# A nanobody against a bacterial DNA alkylation repair enzyme

An arginine stood out at the site on this bacterial DNA alkylation repair enzyme, offering a long, charged side chain and a backbone open to hydrogen bonds. It shared a largely helical surface with glutamates and several hydrophobic residues. All structures and outcomes here came from computational prediction, and none was confirmed by experiment.

Target sequence: MKRTGFVLMVQYVVHHKKAPDAKCLEFLQRIEEEASDQRNFVKKATNWCLRQIGKRNKHLHPIAIECAERIARQESSSAKWIAADALREFRSEGVLRRLFT

Starting nanobody (VHH): QVQLQQSGGGLVQAGGSLRLSCAASGRTSSIYTMGWFRQAPGKEREFVGGINWRDGSTTYADSVRGRFTISRDDAKATVYLQMNSLKPEDTAVYYCATTLLTRVTSDEALYYIWGQGTQVTVSS

In silico complex, binder last:
């Protein structure tokens, strides 16, 4: 049952689209810290939260990319998957059109 | 975060050549694609060409194909636009820009960081 605090963070990000950028930046730091957790639900939630932050606005997008690139350099298969999946979405035409057009 | 600094440009006679430079600084490891655009007075900005930094492949607008060449220097994080056989209609402000797409696109809306622009004037 140690998932409660992390799940609440993810729920907050997903359901509070007007959360301040500063709060999202704190969450990116926590996401980076949790990226090496191999438990499937943690891995999926971490990825989901990262993707939600990086798609929020033009300011957070490049910061989330940098965060994902740091996660990709960790020696963890969960971290590499989290990062690869997020970066693929962040570089997709659909996301870029939504954020920059 | 990436910044783009342009250099080169100026006045040249028709038939002449110029080389423009676009130096990237900051977190350049996230750069996959660089584009060149130009805007002539009273006209909309148009795509000139681009380069995929990962594999070096290039794409050019029809109006410049065969006359302009895009190249890169990975060590300097710099892209060059070599412009040969210049014509008066090439007169414009030239911009380099980067997109997060992994392919070159002519759609300027997808480029999120832009250089400051450099004037190229081709006299007859």
């Amino acid at each position: 049952m140690k998932r409660t605090g992390f799940v609440l963070m993810v729920q907050y990000v997903v359901h509070h689209k007007k959360a301040p950028d500063a709060k999202c930046l704190e969450f990116l730091q926590r996401i980076e810290e949790e990226a090496s957790d191999q438990r499937n639900f943690v891995k999926k939630a971490t990825n989901w939260c990262l993707r939600q932050i990086g798609k929020r606005n033009k300011h957070l997008h490049p910061i989330a990319i940098e965060c994902a690139e740091r996660i990709a350099r960790q020696e963890s298969s969960s971290a590499k998957w989290i990062a690869a999946d997020a970066l693929r979405e962040f570089r997709s035409e659909g996301v870029l059109r939504r954020l920059f057009t | 975060q990436v910044q783009l600094q342009q250099s080169g440009g100026g006045l040249v006679q028709a038939g002449g050549s110029l080389r423009l430079s676009c130096a990237a600084s900051g977190r350049t490891s996230s750069i996959y694609t660089m584009g060149w655009f130009r805007q002539a007075p009273g006209k909309e900005r148009e795509f000139v060409g681009g380069i995929n930094w990962r594999d070096g492949s290039t794409t050019y607008a029809d109006s410049v194909r065969g006359r302009f060449t895009i190249s890169r220097d990975d060590a300097k994080a710099t892209v060059y636009l070599q412009m040969n056989s210049l014509k008066p209609e090439d007169t414009a402000v030239y911009y380099c820009a980067t997109t997060l797409l992994t392919r070159v696109t002519s759609d300027e809306a997808l480029y999120y960081i832009w250089g400051q622009g450099t004037q190229v004037t081709v006299s007859s």

Residues were numbered sequentially along each chain, without an antibody numbering scheme.

At the start, the binder's CDR3 loop made most of the contacts. Its Leu100 lay against target Ile65 and Leu96 and made a backbone hydrogen bond to that arginine, Arg91. Binder Leu101 and Leu110 both covered target Glu93 and Leu96, while binder Tyr112 met target Phe100. Salt bridges joined binder Arg103 and Asp107 to target Glu93 and Arg97, respectively. In CDR1, Arg27 paired with target Glu66 and Tyr32 rested on target Arg91.

## CDR3 along the target's Glu93 to Phe100 stretch

Carrying L101Y, the binder formed a weaker predicted interaction than the starting design, which remained the template, the best design so far. Leu101 had nestled against target Glu93 and Leu96, whereas the tyrosine variant could not be placed reliably. A large, rigid ring may have been a poor fit for this spot.

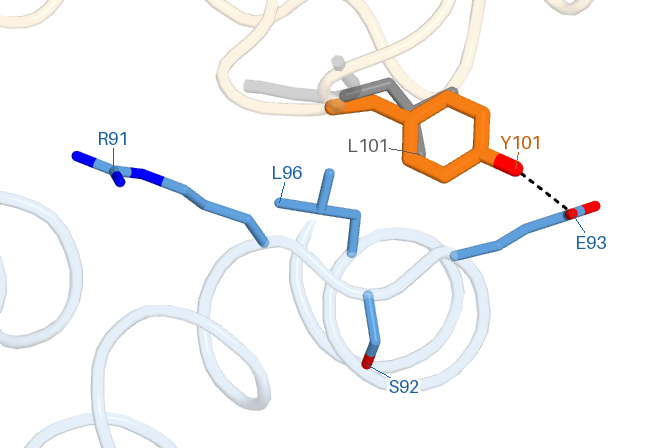
L101Y beside target Arg91, Ser92, Glu93 and Leu96, with the old side chain gray, the new one orange and the target's residues blue. In every panel, a dashed line is a polar contact in that particular model; only those that persist from model to model count as bonds in the text.

With T33N, W53H and Y112D together, predicted affinity increased, and this variant became the template. Asn33 only grazed target Arg91, neither residue at position 53 held a steady contact, and Asp112 gave up the tyrosine's packing against target Phe100. Binder Ile31 gained a backbone hydrogen bond to target Arg91 as binder Tyr32 lost its packing there. No single swap could be credited.

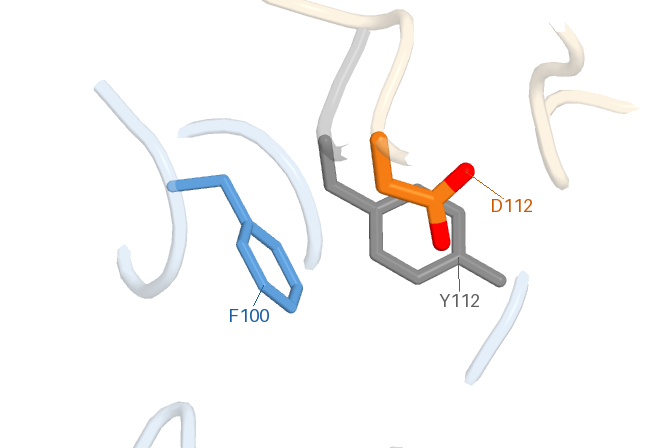
Y112D beside target Phe100.

Per the model, S29F greatly boosted affinity, and it was carried forward. Ser29 had hydrogen-bonded to target Glu69, yet Phe29 had no lasting partner. The benefit was probably indirect, through a resettled CDR1: Arg27 regained its salt bridge to target Glu66, Thr28 packed against the same glutamate, and Ile31 reached target Pro62. Binder Leu100 and Thr102 lost packing against target Leu96 and Arg91, respectively.

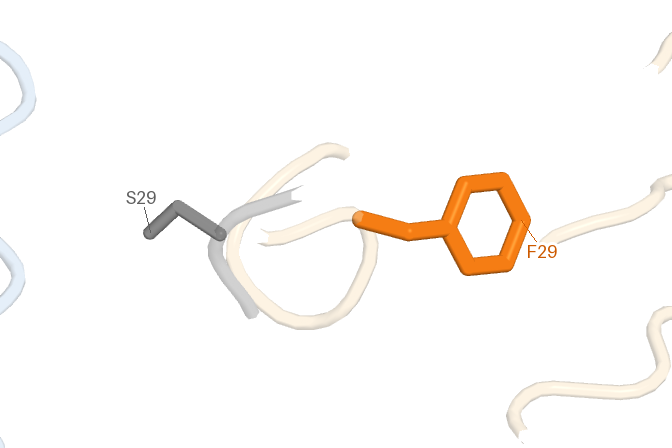
S29F, with no target residue near enough to be drawn.

## The target's Pro62 to Glu69 helix and Arg91

As for R27K, T28Y and L101S, the binder ended up with far worse predicted binding and no reliable pose. The swaps replaced Arg27 and Thr28, both partners of target Glu66, and the leucine covering target Glu93 and Leu96. Serine offers little nonpolar surface and tyrosine is much bulkier than threonine, but their effects could not be separated.

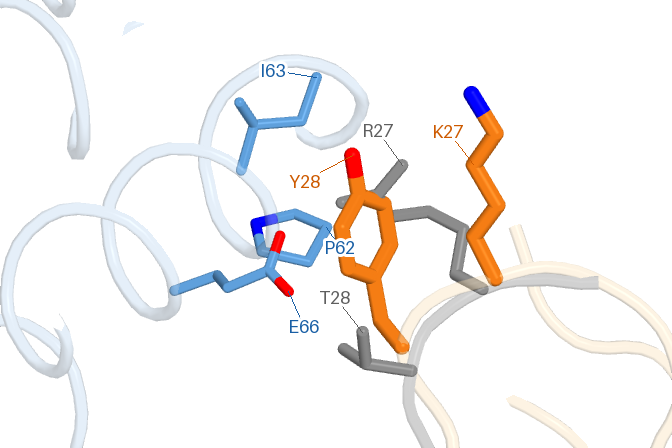
T28Y and R27K near target Pro62, Ile63 and Glu66.

Carrying Y32I, L100I and T102V, the binder was predicted to interact far more weakly than the template, and its placement became uncertain. Tyr32 had only brushed target Pro62, but Leu100 had packed against target Ile65, and Thr102 had bonded backbone to backbone with target Arg91. Isoleucine branches closer to the backbone than leucine, and valine lacks threonine's hydroxyl, so even these mild swaps may have disturbed the loop.

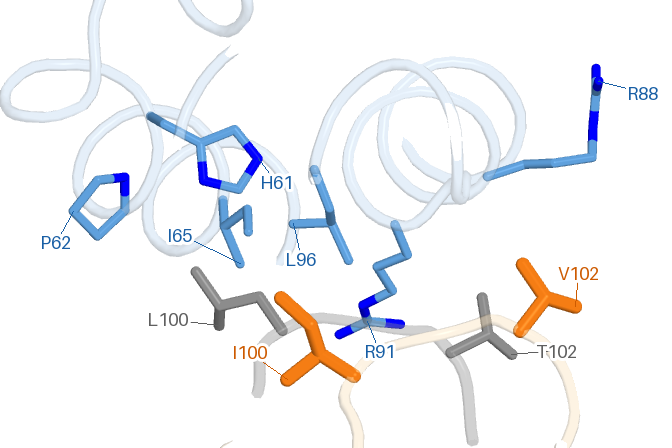
L100I and T102V among target His61, Pro62, Ile65, Arg88, Arg91 and Leu96.

With H53W, T102R and D112Y, expected affinity fell sharply. In the template, His53 had come to hydrogen-bond and pack with target Arg91, and Asp112 to form a salt bridge with target Lys58. Restoring the original aromatics removed these links. Arg102 lost the backbone bond and lay against target Arg88 and Arg91, where like charges probably repelled. The pose shifted, taking binder Ile31 off target Pro62, Ile65 and Glu66.

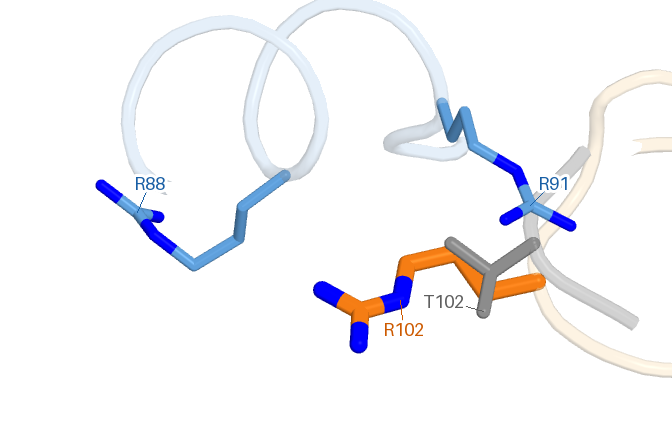
T102R beside target Arg88 and Arg91.

According to the model, I31D with H53Q lowered affinity greatly. Asp31 kept the backbone bond to target Arg91 but lost the isoleucine's packing and brought a negative charge near target Glu69. Gln53 did not take over the histidine's hold on Arg91, and the binder moved. An acid seemed ill suited to a partly nonpolar, partly acidic helix, though either swap could have contributed.

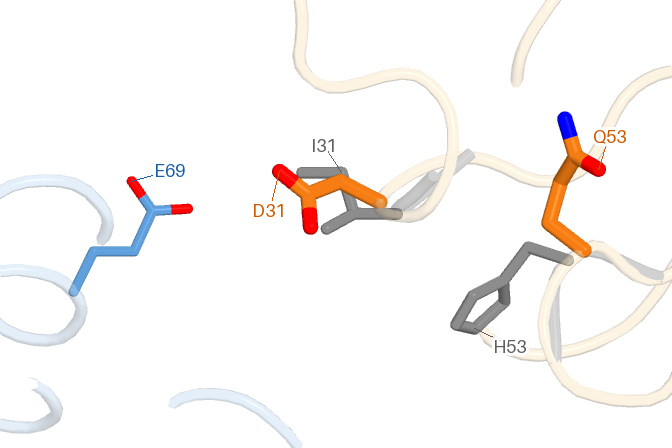
I31D and H53Q with target Glu69.

As for L100M, the modelled binder ended up binding far worse. Methionine preserved the backbone bond to target Arg91 but left target Ile65 for His61, Leu96 and Phe100. Meanwhile binder Ile31 lost target Pro62 and Ile65, and binder Thr28 stopped packing against target Glu66. The longer side chain apparently found its new partners at the expense of CDR1.

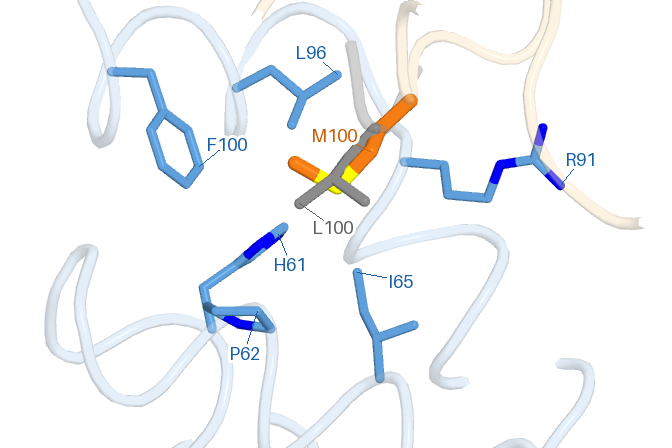
L100M among target His61, Pro62, Ile65, Arg91, Leu96 and Phe100.

Bearing R54N and L100F, the binder formed a much weaker computed interaction than the template. Asn54 lost the arginine's salt bridge to target Glu69. Phe100 spread across target His61, Pro62, Ile65 and Leu96, but binder Ile31 slipped off target Pro62 and Glu66, and binder Thr102 lost its backbone bond. As with methionine, a farther-reaching residue at position 100 may have displaced its neighbours.

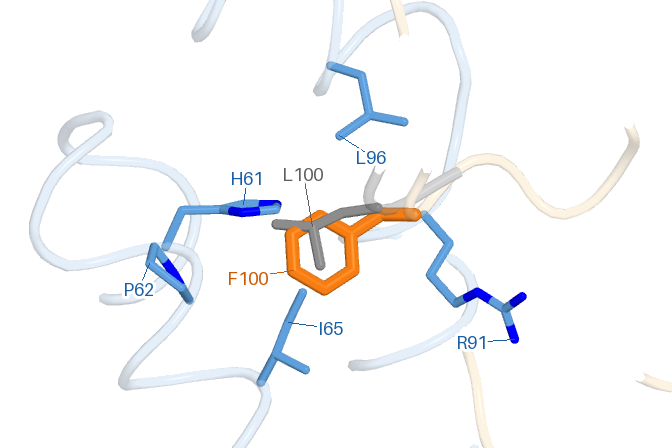
L100F among target His61, Pro62, Ile65, Arg91 and Leu96.

## CDR3 and the target's Lys58 and Phe100

With D112Y alone, predicted affinity dropped steeply. Both side chains lay against target Phe100, but only aspartate paired with target Lys58. Binder Thr102 also traded its backbone bond with target Arg91 for simple packing. This reversion isolated one of the swaps adopted earlier and suggested that, in this template, a complementary charge was worth more here than an aromatic ring.

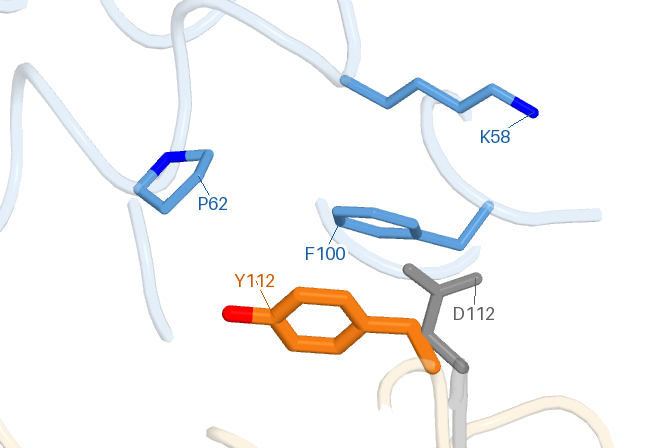
D112Y near target Lys58, Pro62 and Phe100.

Per the model, T99E cut affinity severely. Thr99 had made only glancing contact with target Leu96, and Glu99 found no steady partner. The pose shifted, breaking the salt bridge from binder Arg27 to target Glu66 and the backbone bond from binder Thr102 to target Arg91. The longer, charged side chain may have altered the shape of CDR3.

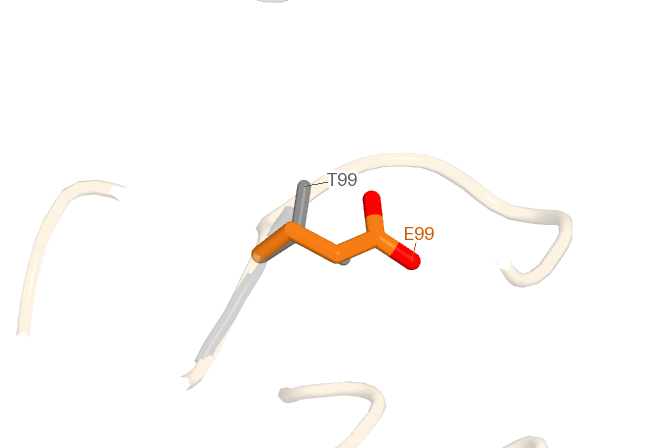
T99E, with no target residue close enough to be shown.

As for I31Y, H53Q and L100E, predicted binding ended up far worse, with no dependable pose. Ile31 and Leu100 had both covered target Ile65, and His53 had held target Arg91. Burying a carboxylate against a hydrophobic residue is generally costly, which made Glu100 a plausible cause, although the other swaps also replaced interface residues.

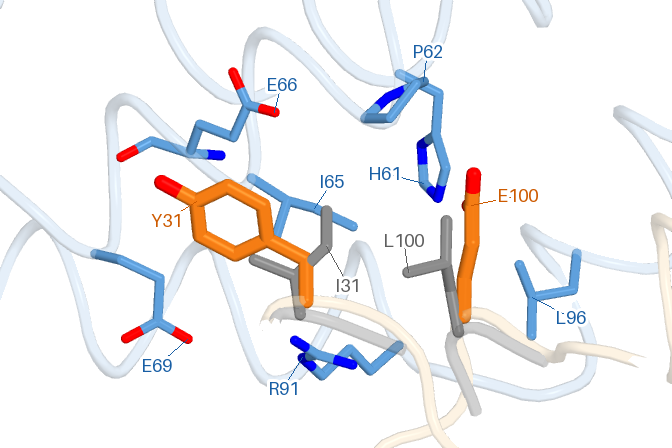
L100E and I31Y on the template's pose, near target Pro62, Ile65, Glu66, Glu69 and Arg91.

Carrying R54Y and D112F, the binder had a far weaker modelled interaction than the template. Tyr54 hydrogen-bonded and packed with target Arg91, and Phe112 stayed against target Phe100, but the salt bridges to target Glu69 and Lys58 were gone. Binder Ile31 lost some of its former packing, and binder Thr102 its backbone bond. The aromatic contacts apparently could not compensate.

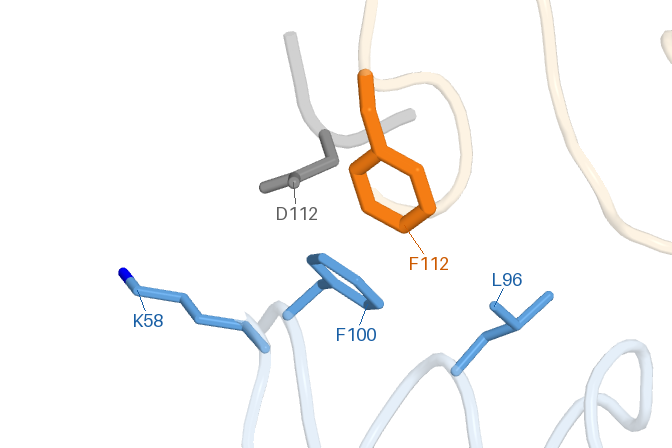
D112F near target Lys58, Leu96 and Phe100.

After I31W, Y32I and D112L, expected affinity decreased greatly. Trp31 kept target Ile65 but lay against Glu69 and Arg91 in place of Pro62 and Glu66, and Ile32 held no stable contact. Leu112 touched target Phe100 without a charge for target Lys58. In the shifted pose, binder Leu100 also left target Ile65, perhaps crowded by the tryptophan.

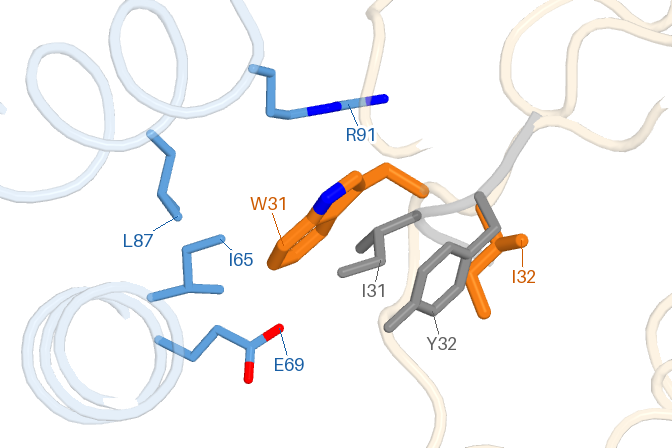
I31W and Y32I near target Ile65, Glu69, Leu87 and Arg91.

In the model, Y111D lowered affinity by a wide margin. Tyr111 had merely skimmed target Phe100, so its contacts did not explain why the variant lacked a reliable pose. The ring may have supported CDR3 from within the binder.

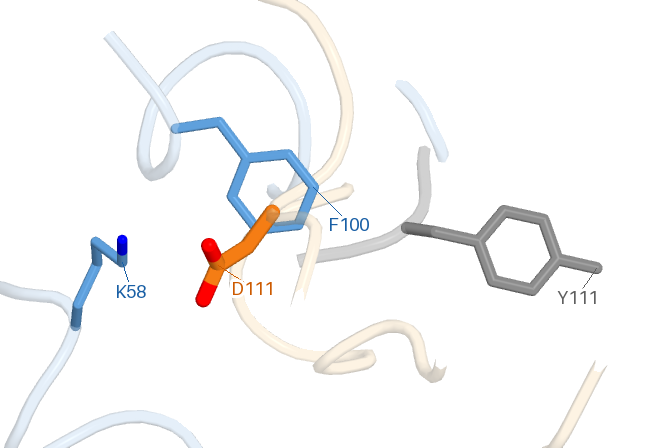
Y111D on the template's pose, near target Lys58 and Phe100.

## The charged flanks of the site

As for R27N with H53R, the binder was predicted to bind far worse. Asn27 kept only a faint touch on target Glu66, where arginine had formed a salt bridge. Arg53 gained a bridge to target Glu69 but replaced the histidine's hydrogen bond and packing at target Arg91 with a nearby like charge. That exchange may have been costly, though it was not tested alone.

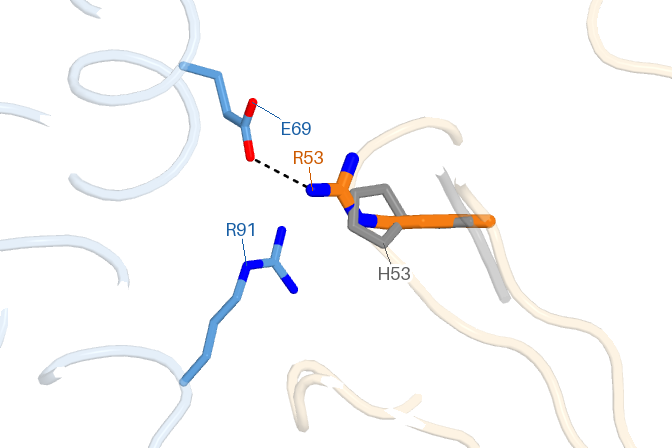
H53R with target Glu69 and Arg91.

Carrying L110V, the binder formed a weaker predicted interaction than the template. Leu110 had rested against target Glu93 and Arg97, while valine only brushed those two and target Phe100. Charged side chains have nonpolar stems, and valine was probably too short to cover them.

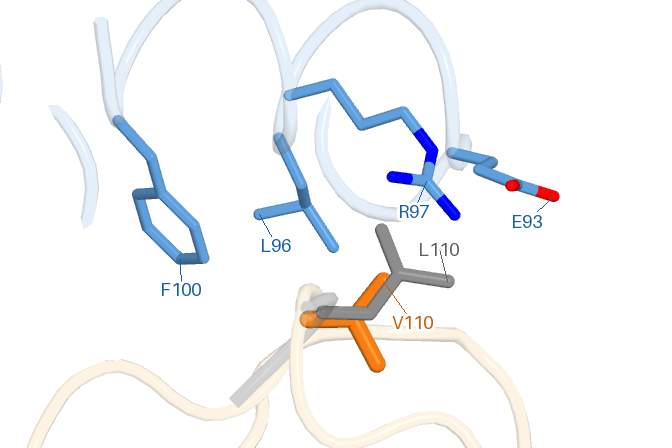
L110V near target Glu93, Leu96, Arg97 and Phe100.

With I31T, N33T and D112Y, computed affinity fell a long way. Thr31 made a hydrogen bond to target Glu69 in place of the isoleucine's packing, and binder positions 31, 100 and 102 all lost their backbone bonds to target Arg91. Position 33 had no steady contact either way. Tyr112 again forfeited target Lys58, and since that swap had been very costly alone, the share of the others stayed unclear.

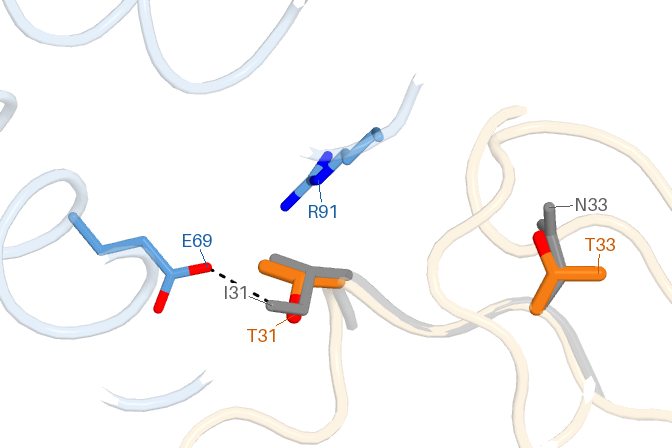
I31T and N33T near target Glu69 and Arg91.

Per the model, R27L with T99S boosted affinity, and both swaps were kept. Leu27 gave up the salt bridge to target Glu66, and Ser99 lost the threonine's light touch on target Leu96. Binder Arg54 also came near the like charge of target Arg91. These contacts did not explain the gain, but they suggested that the Arg27 bridge was dispensable in this setting.

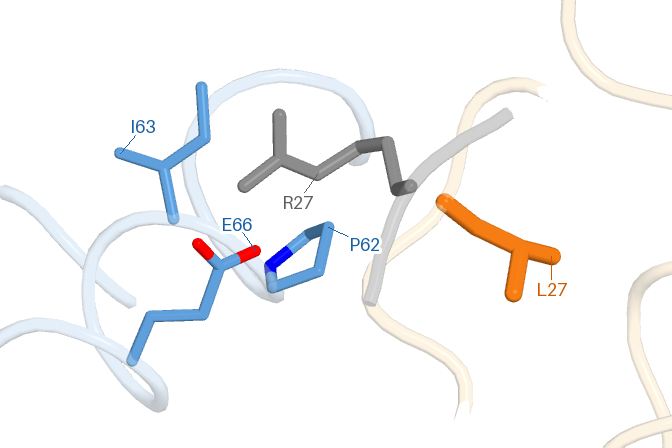
R27L near target Pro62, Ile63 and Glu66.

## The whole interface

The best design carried R27L, S29F, T33N, W53H, T99S and Y112D. It was predicted to bind far better than the starting nanobody, with a confidently modelled interface.

Final sequence: QVQLQQSGGGLVQAGGSLRLSCAASGLTFSIYNMGWFRQAPGKEREFVGGINHRDGSTTYADSVRGRFTISRDDAKATVYLQMNSLKPEDTAVYYCATSLLTRVTSDEALYDIWGQGTQVTVSS

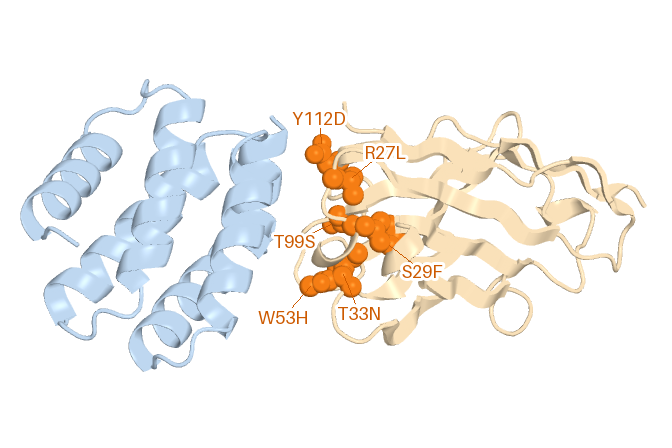
The final complex, with the target pale blue, the binder pale orange and the side chains that differ from the start as orange spheres.

The predictions favored a binder that held target Arg91 through backbone hydrogen bonds from Ile31, Leu100 and Thr102, with His53 adding a hydrogen bond and packing. They also favored medium-sized aliphatic side chains on the helices: Ile31 and Leu100 over target Pro62 and Ile65, Leu101 over target Glu93 and Leu96, and Leu110 over target Glu93 and Arg97. Polar partners completed the interface, with Thr28 on target Glu66, Asp107 on target Arg97 and, most directly tested, Asp112 on target Lys58. Binder Phe29 and Tyr111 were preferred despite little or no direct contact, possibly for loop shape.

Single swaps argued against tyrosine at binder positions 101 and 112, methionine at 100, valine at 110, and acids at 99 and 111. Combined swaps argued, less firmly, against aromatic or polar residues at 31, replacing His53, and placing arginine at 102. Several variants gained contacts yet lost predicted affinity, so the predictions favored keeping the binder's Ile31 packing and Thr102 backbone bond intact over adding contact elsewhere.